The target is a WYL domain-containing protein from Acinetobacter.

Target sequence: MNLRIGLVRKKKEIVLSVQHQAAEHFEQRQLFSEQKIMKKNDDGSLIISSRIAHQDQIKSLIRFWIPHVKVISPIELQQSVESDLKSYLEI

Starting binder sequence: SNEEREELFFGLMGLAAEVFLQLRANVDASIEDVLNSPEIRSHLEQLESSGKLDKIIEELRKAAKEYQEKLRNGEATMKESLDIMFKFVDSVMQ

In silico complex, binder last:
Amino acid sequence: MNLRIGLVRKKKEIVLSVQHQAAEHFEQRQLFSEQKIMKKNDDGSLIISSRIAHQDQIKSLIRFWIPHVKVISPIELQQSVESDLKSYLEI
Amino acid sequence: SNEEREELFFGLMGLAAEVFLQLRANVDASIEDVLNSPEIRSHLEQLESSGKLDKIIEELRKAAKEYQEKLRNGEATMKESLDIMFKFVDSVMQ
């Protein structure tokens, strides 16, 4: 039991796009772990990075923000999110 | 430690997000059924080492009921959803 607390400590970087409709929320608060705003585009959208240890926690947060947030990298994470959406749509 | 607090903070954010997603998918879902779903149980297992599971579940139930009400009333804006989410996190971490 006590040995499981440290099993998922290796962090990975993800990169997200944030549509302008949600951008202010990301600018006002840290919504993702170790969030950095990498770029603010002319249309008001953001490119942000986050470092994560727990993929299922981050997928829940990404899905919560759909359609305003998409995963730019790693592509496998975006594909996983898209798979969840396809299951909902019965495709 | 600060790392443990940050890990708890964002784990609670993910947990609340999953509850809210299930309520968006079925606003009339029983809160207890949502809290017992496999997805929520998985999130809770990751938070077990915090020593705060009883408090987490207590506060999560409150947040879920509040969010469900906002959804039913058409009031679950991004701002309202985040406010409920951060209130939940703050209540657990005090």

Nothing here is measured in a lab: every structure and every effect on binding is a computer prediction.

## Round 1: Q46L

The binder's Q46, in helix 3, hydrogen-bonds to the target's H54 and Q57. With Q46L, does predicted binding go up, go down or stay flat?

Up. L46 gives up both hydrogen bonds and packs against the target's Q57, which suggests that a nonpolar contact can serve well at this spot. The edit enters the working design.

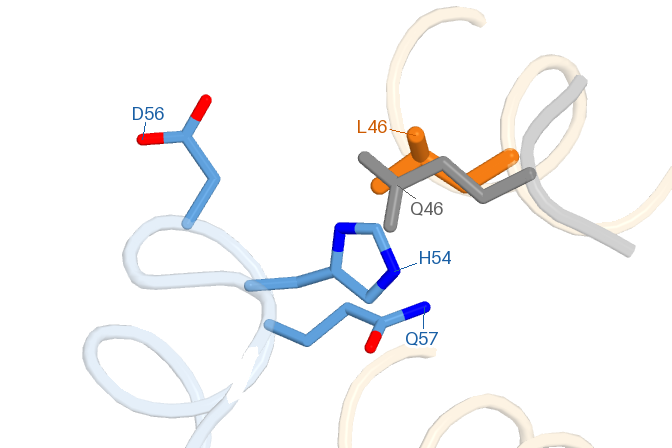
Q46L beside the target's H54, D56 and Q57, with the old side chain in gray, the new one in orange and target residues in blue. Throughout, dashed lines are the polar contacts of just the one model drawn; the text goes by what most predictions agree on, which may be fewer bonds.

## Round 2: L21V and R61L

In the binder, L21 of helix 1 rests against the target's S60, R63 and F64, while R61 of helix 4 has no lasting contact with the target. Is a variant with L21V and R61L predicted to bind more tightly than the working design?

Yes, more tightly. V21 keeps R63 and F64 but leaves S60, and the binder's new L61 stays out of the interface. The shorter valine may fit more comfortably, though the gain cannot be assigned to either edit alone. Both are carried forward.

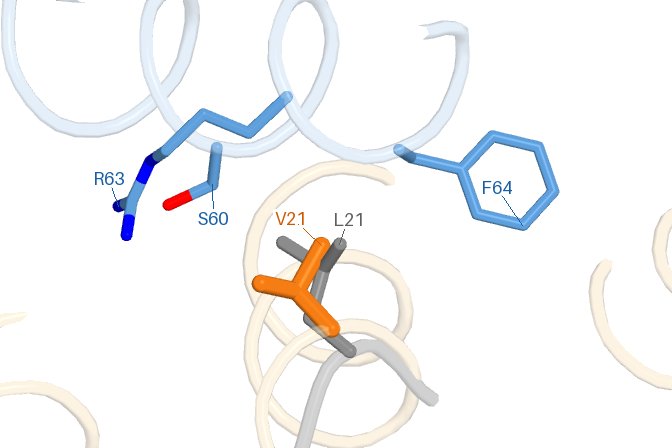
L21V with the target's S60, R63 and F64.

## Round 3: E18D and L82M

The binder's E18 hydrogen-bonds to the target's S60 and forms a salt bridge with R63. Its L82, in helix 5, lies against the target's H25, F64 and W65. With E18D and L82M, would the modelled binder hold on more firmly?

No, far less firmly. D18 retains both polar links, while M82 trades the target's H25 for L31. The binder's H43 and L46 also lose their packing on the target's Q57. A shorter acid or a more flexible methionine might shift how the binder sits, but this pair cannot tell us which matters. Neither is kept.

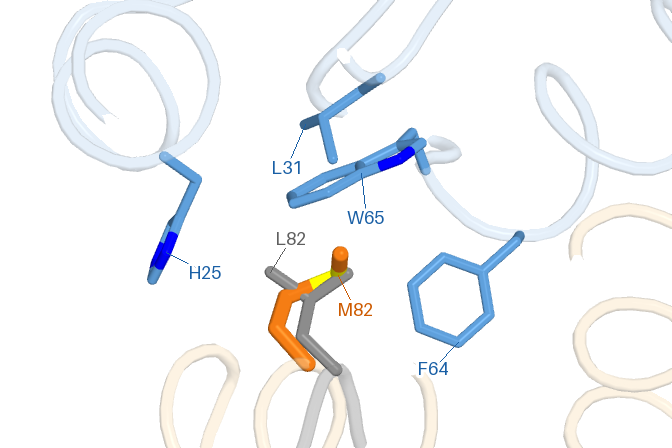
L82M among the target's H25, L31, F64 and W65.

## Round 4: L46Y

In the working design, L46 now touches both H54 and Q57 of the target. What would you expect L46Y to do to binding strength, if anything?

Probably nothing, by the prediction. Y46 meets the same two residues, and the binder's M13 picks up the target's L31. There seems to be room for a ring here, but no reward for it. L46 stays.

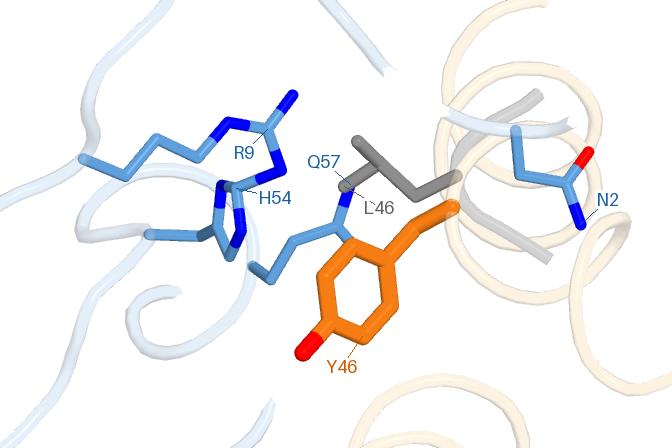
L46Y with the target's N2, R9, H54 and Q57.

## Round 5: H43N

The binder's H43, in helix 3, packs against the target's Q57 and hydrogen-bonds to S60. Is H43N a predicted upgrade over the working design?

No, it is a downgrade. N43 only grazes Q57 and makes no bond to S60, and the binder's M13 loses the target's L61. Asparagine can form hydrogen bonds, but probably lacks the reach and flat surface of the ring. H43 remains.

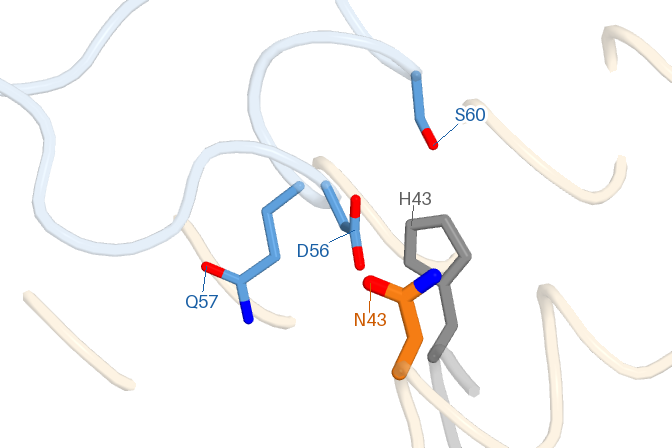
H43N near the target's D56, Q57 and S60.

## Round 6: E3L

E3, at the start of the binder's helix 1, makes no consistent contact with the target. Does E3L send predicted binding up or down, or leave it flat?

Flat. L3 finds no regular partner either, so the added hydrophobic surface presumably has nothing to cover. The edit is dropped.

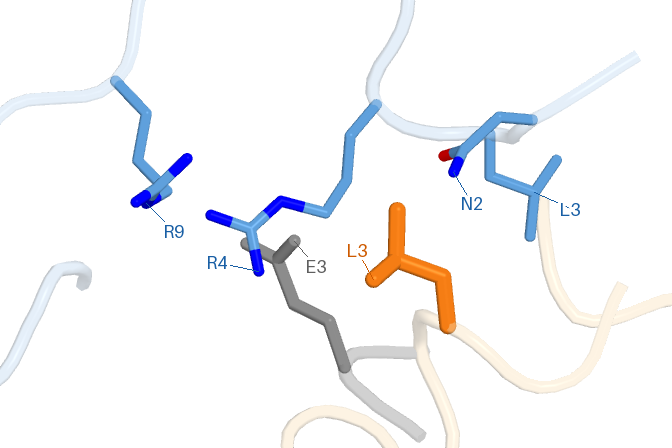
E3L with the target's N2, L3, R4 and R9.

## Round 7: E4Y and S49D

The binder's E4 brushes the target's R4, and its S49 lightly touches the target's M1 and R4. Do E4Y and S49D give tighter computed binding than the working design?

No, about as tight. Y4 packs against the target's I5, and D49 forms a salt bridge with R4. These contacts lie at the rim, where exposure to water may make them worth little. Neither edit is retained.

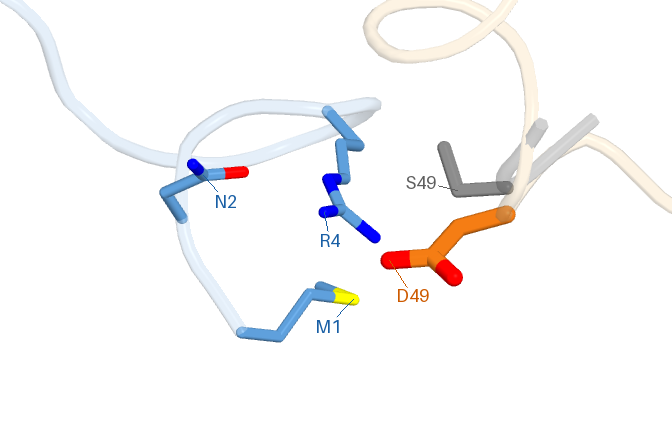
S49D beside the target's M1, N2 and R4.

## Round 8: F10Q and L46Q

The binder's F10 lies along a target loop, touching Q30, L31, F32 and S33, while its L46 rests on the target's H54 and Q57. With F10Q and L46Q, would the predicted grip be firmer?

No, about as firm as before. Q10 keeps S33 and turns toward the target's Q57 and I58, and Q46 hydrogen-bonds to Q57. The binder's E6 also gains hydrogen bonds to the target's Q30 and the backbone of E34. These polar links may offset the lost packing. The working design is unchanged.

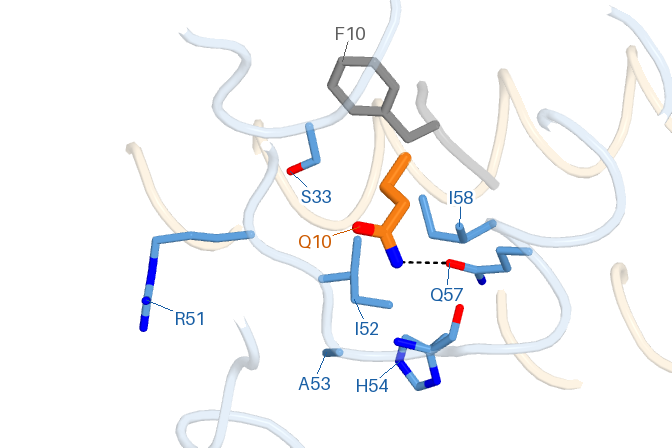
F10Q with the target's S33, R51, I52, A53, H54, Q57 and I58.

## Round 9: E3Q and L82Y

The binder's E3 sits clear of the target, whereas its L82 nestles against the target's H25, F64 and W65. How would you expect E3Q and L82Y to affect binding?

They are predicted to weaken it greatly. Q3 hardly reaches the target's K11. Y82 hydrogen-bonds to H25 and still packs on H25 and W65, but loses F64. Since position 3 tolerated leucine, L82Y is the likelier cause, although it is not tested alone. As in round 3, the replacement covers only part of leucine's aromatic trio. Both edits are discarded.

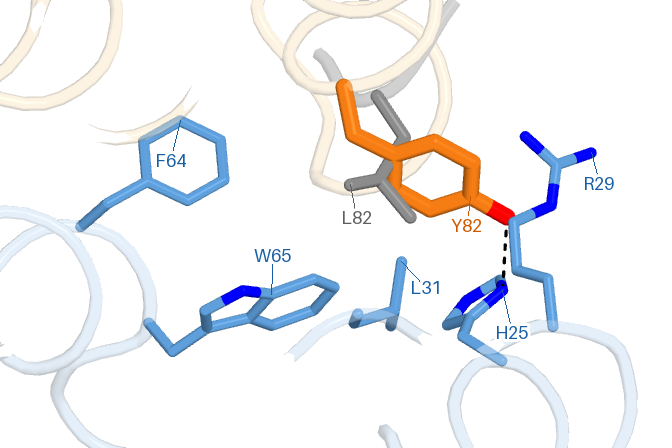
L82Y among the target's H25, R29, L31, F64 and W65.

## Round 10: F10L

The ring of the binder's F10 spans the target's loop from Q30 to S33. Is F10L an upgrade for predicted binding?

No, it is a large downgrade. L10 touches only S33, although the binder's E6 gains a hydrogen bond to the backbone of the target's E34. Lost packing cannot be the whole story, since the glutamine variant in round 8 also left most of the loop. Leucine may provide neither the ring's coverage nor that variant's alternative contacts. F10 stays.

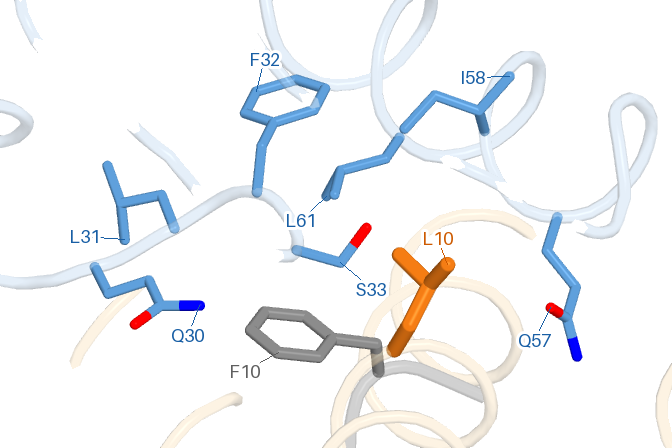
F10L with the target's Q30, L31, F32, S33, Q57, I58 and L61.

## Round 11: H43Y

The binder's H43 leans on the target's Q57 and shares a hydrogen bond with S60. Up, down or flat: what does H43Y do to modelled binding?

Flat. Y43 packs on both residues and hydrogen-bonds to S60 and the backbone of Q57, while the binder's M13 gains the target's L31. Taken with H43N, this suggests that a ring able to hydrogen-bond suits the position, and that either ring will do. The working design keeps H43.

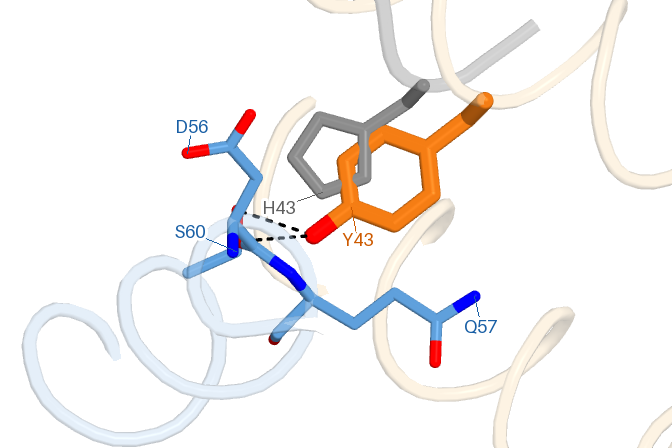
H43Y near the target's D56, Q57 and S60.

## Round 12: E18G

E18 of the binder pairs with the target's R63 and hydrogen-bonds to S60. Is the E18G variant predicted to bind more tightly?

No, about as tightly. G18 scarcely touches S60, but the binder's E39 takes over both the hydrogen bond and the salt bridge, which probably covers the loss. This makes L82M the stronger suspect in round 3, without clearing E18D. E18 is retained.

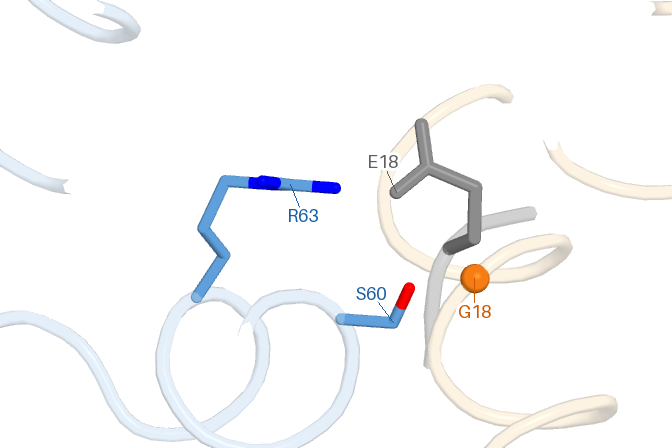
E18G beside the target's S60 and R63.

## Round 13: Q22N

The binder's Q22, in helix 1, has no persistent partner on the target. With Q22N, would the binder be expected to hold on more firmly?

No, about as firmly. N22 also stays off the target, so shortening this amide likely changes little at the interface. The edit is not adopted.

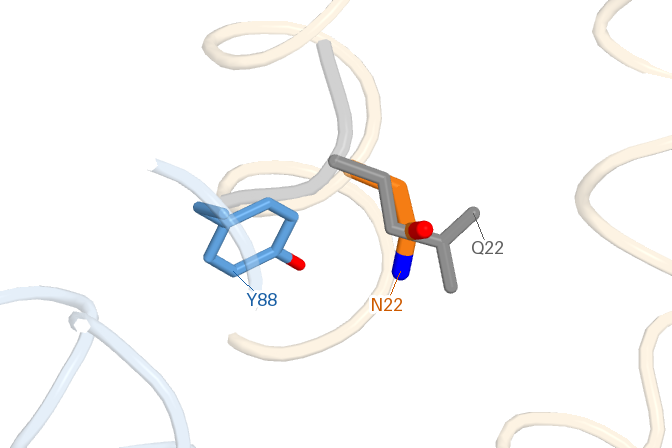
Q22N with the target's Y88.

## Round 14: E7A and R24L

The binder's E7 makes no regular target contact, while its R24 lies against the target's F64 and hydrogen-bonds to that residue's backbone. What do you expect from E7A and R24L?

Much weaker binding, according to the prediction. Neither A7 nor L24 keeps in touch with the target. Leucine cannot match arginine's reach or donate a side-chain hydrogen bond, so R24L is the probable cause, though E7A is not ruled out. Both are left behind.

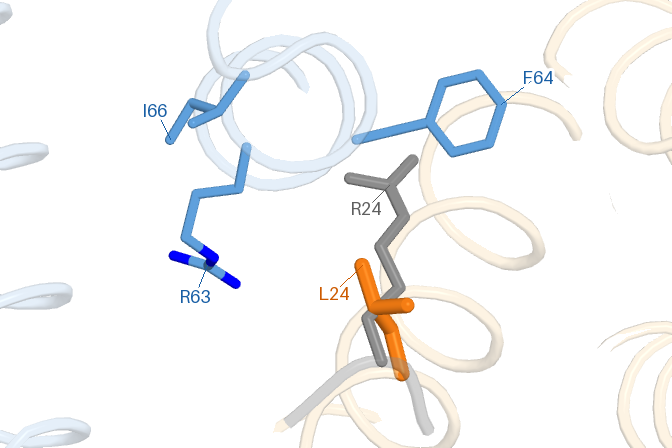
R24L near the target's R63, F64 and I66.

## Round 15: G14A

G14, in the binder's helix 1, only skims the target's Q57, S60 and L61. Is G14A a computed upgrade over the working design?

Yes, it is an upgrade. A14 packs against Q57 and L61. The binder's M13 moves from the target's L61 to L31, and its S42 gains a hydrogen bond to the target's D56. The added methyl group probably fills a small gap, and alanine also favors a helix more than glycine does. G14A joins the working design.

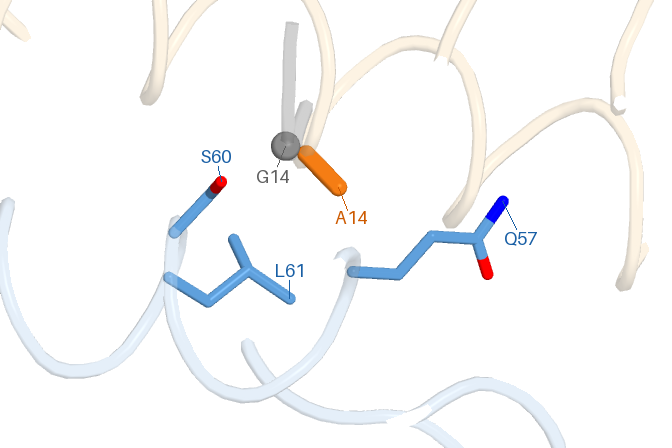
G14A with the target's Q57, S60 and L61.

## Round 16: A17L

One helical turn along, the binder's A17 sits against the target's L61 and F64. Does A17L move predicted binding up, down or not at all?

Down. L17 touches only F64. Although the binder's M13 regains the target's L61, its F10 loses L31, and its L82 and M85 both lose F64. The larger side chain seems to wedge its neighbors away from the target. A17 stays.

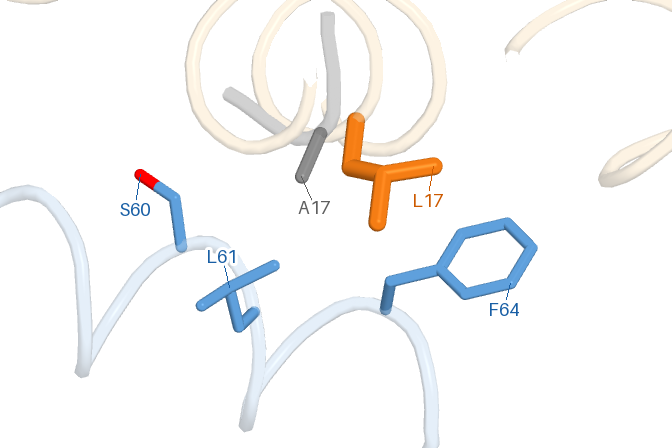
A17L beside the target's S60, L61 and F64.

## What this target wants

The best design is the one from round 15, carrying G14A, L21V, Q46L and R61L. It is predicted to bind far better than the starting binder, with a confidently modelled interface.

Final binder sequence: SNEEREELFFGLMALAAEVFVQLRANVDASIEDVLNSPEIRSHLELLESSGKLDKIIEELLKAAKEYQEKLRNGEATMKESLDIMFKFVDSVMQ

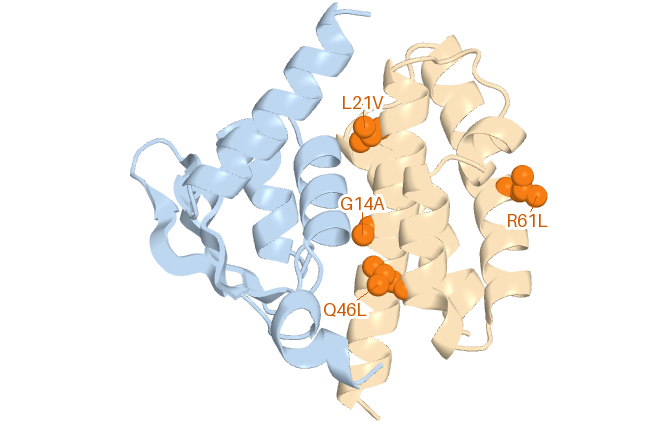
The whole final complex, with the target in pale blue, the binder in pale orange and side chains that differ from the start as orange spheres.

The predictions favor close, mostly nonpolar packing around the target's F64, supplied by the binder's A17, F20, V21, R24, S81, L82 and M85. Leucine appears best suited to position 82, and arginine to 24, where it also bonds to the target's backbone, though both inferences rest on paired edits. The binder's M78 and F86, never varied, extend the interface toward the target's H68 and R29.

Against the target's helix from D56 to L61, the predictions favor alanine at binder positions 14 and 17, a hydrogen-bonding ring at 43, and leucine or tyrosine at 46. An acid stays paired with the target's R63 in every variant at position 18, even if E39 must supply it. Along the target's Q30 to S33 loop, phenylalanine at binder position 10 does much better than leucine, while glutamine is tolerated in a variant that also carries L46Q.

They argue against bulk at 17, asparagine at 43, and disturbing L82 or R24. Extra contacts at the rim and swaps at binder positions 3 and 22 bring no predicted gain.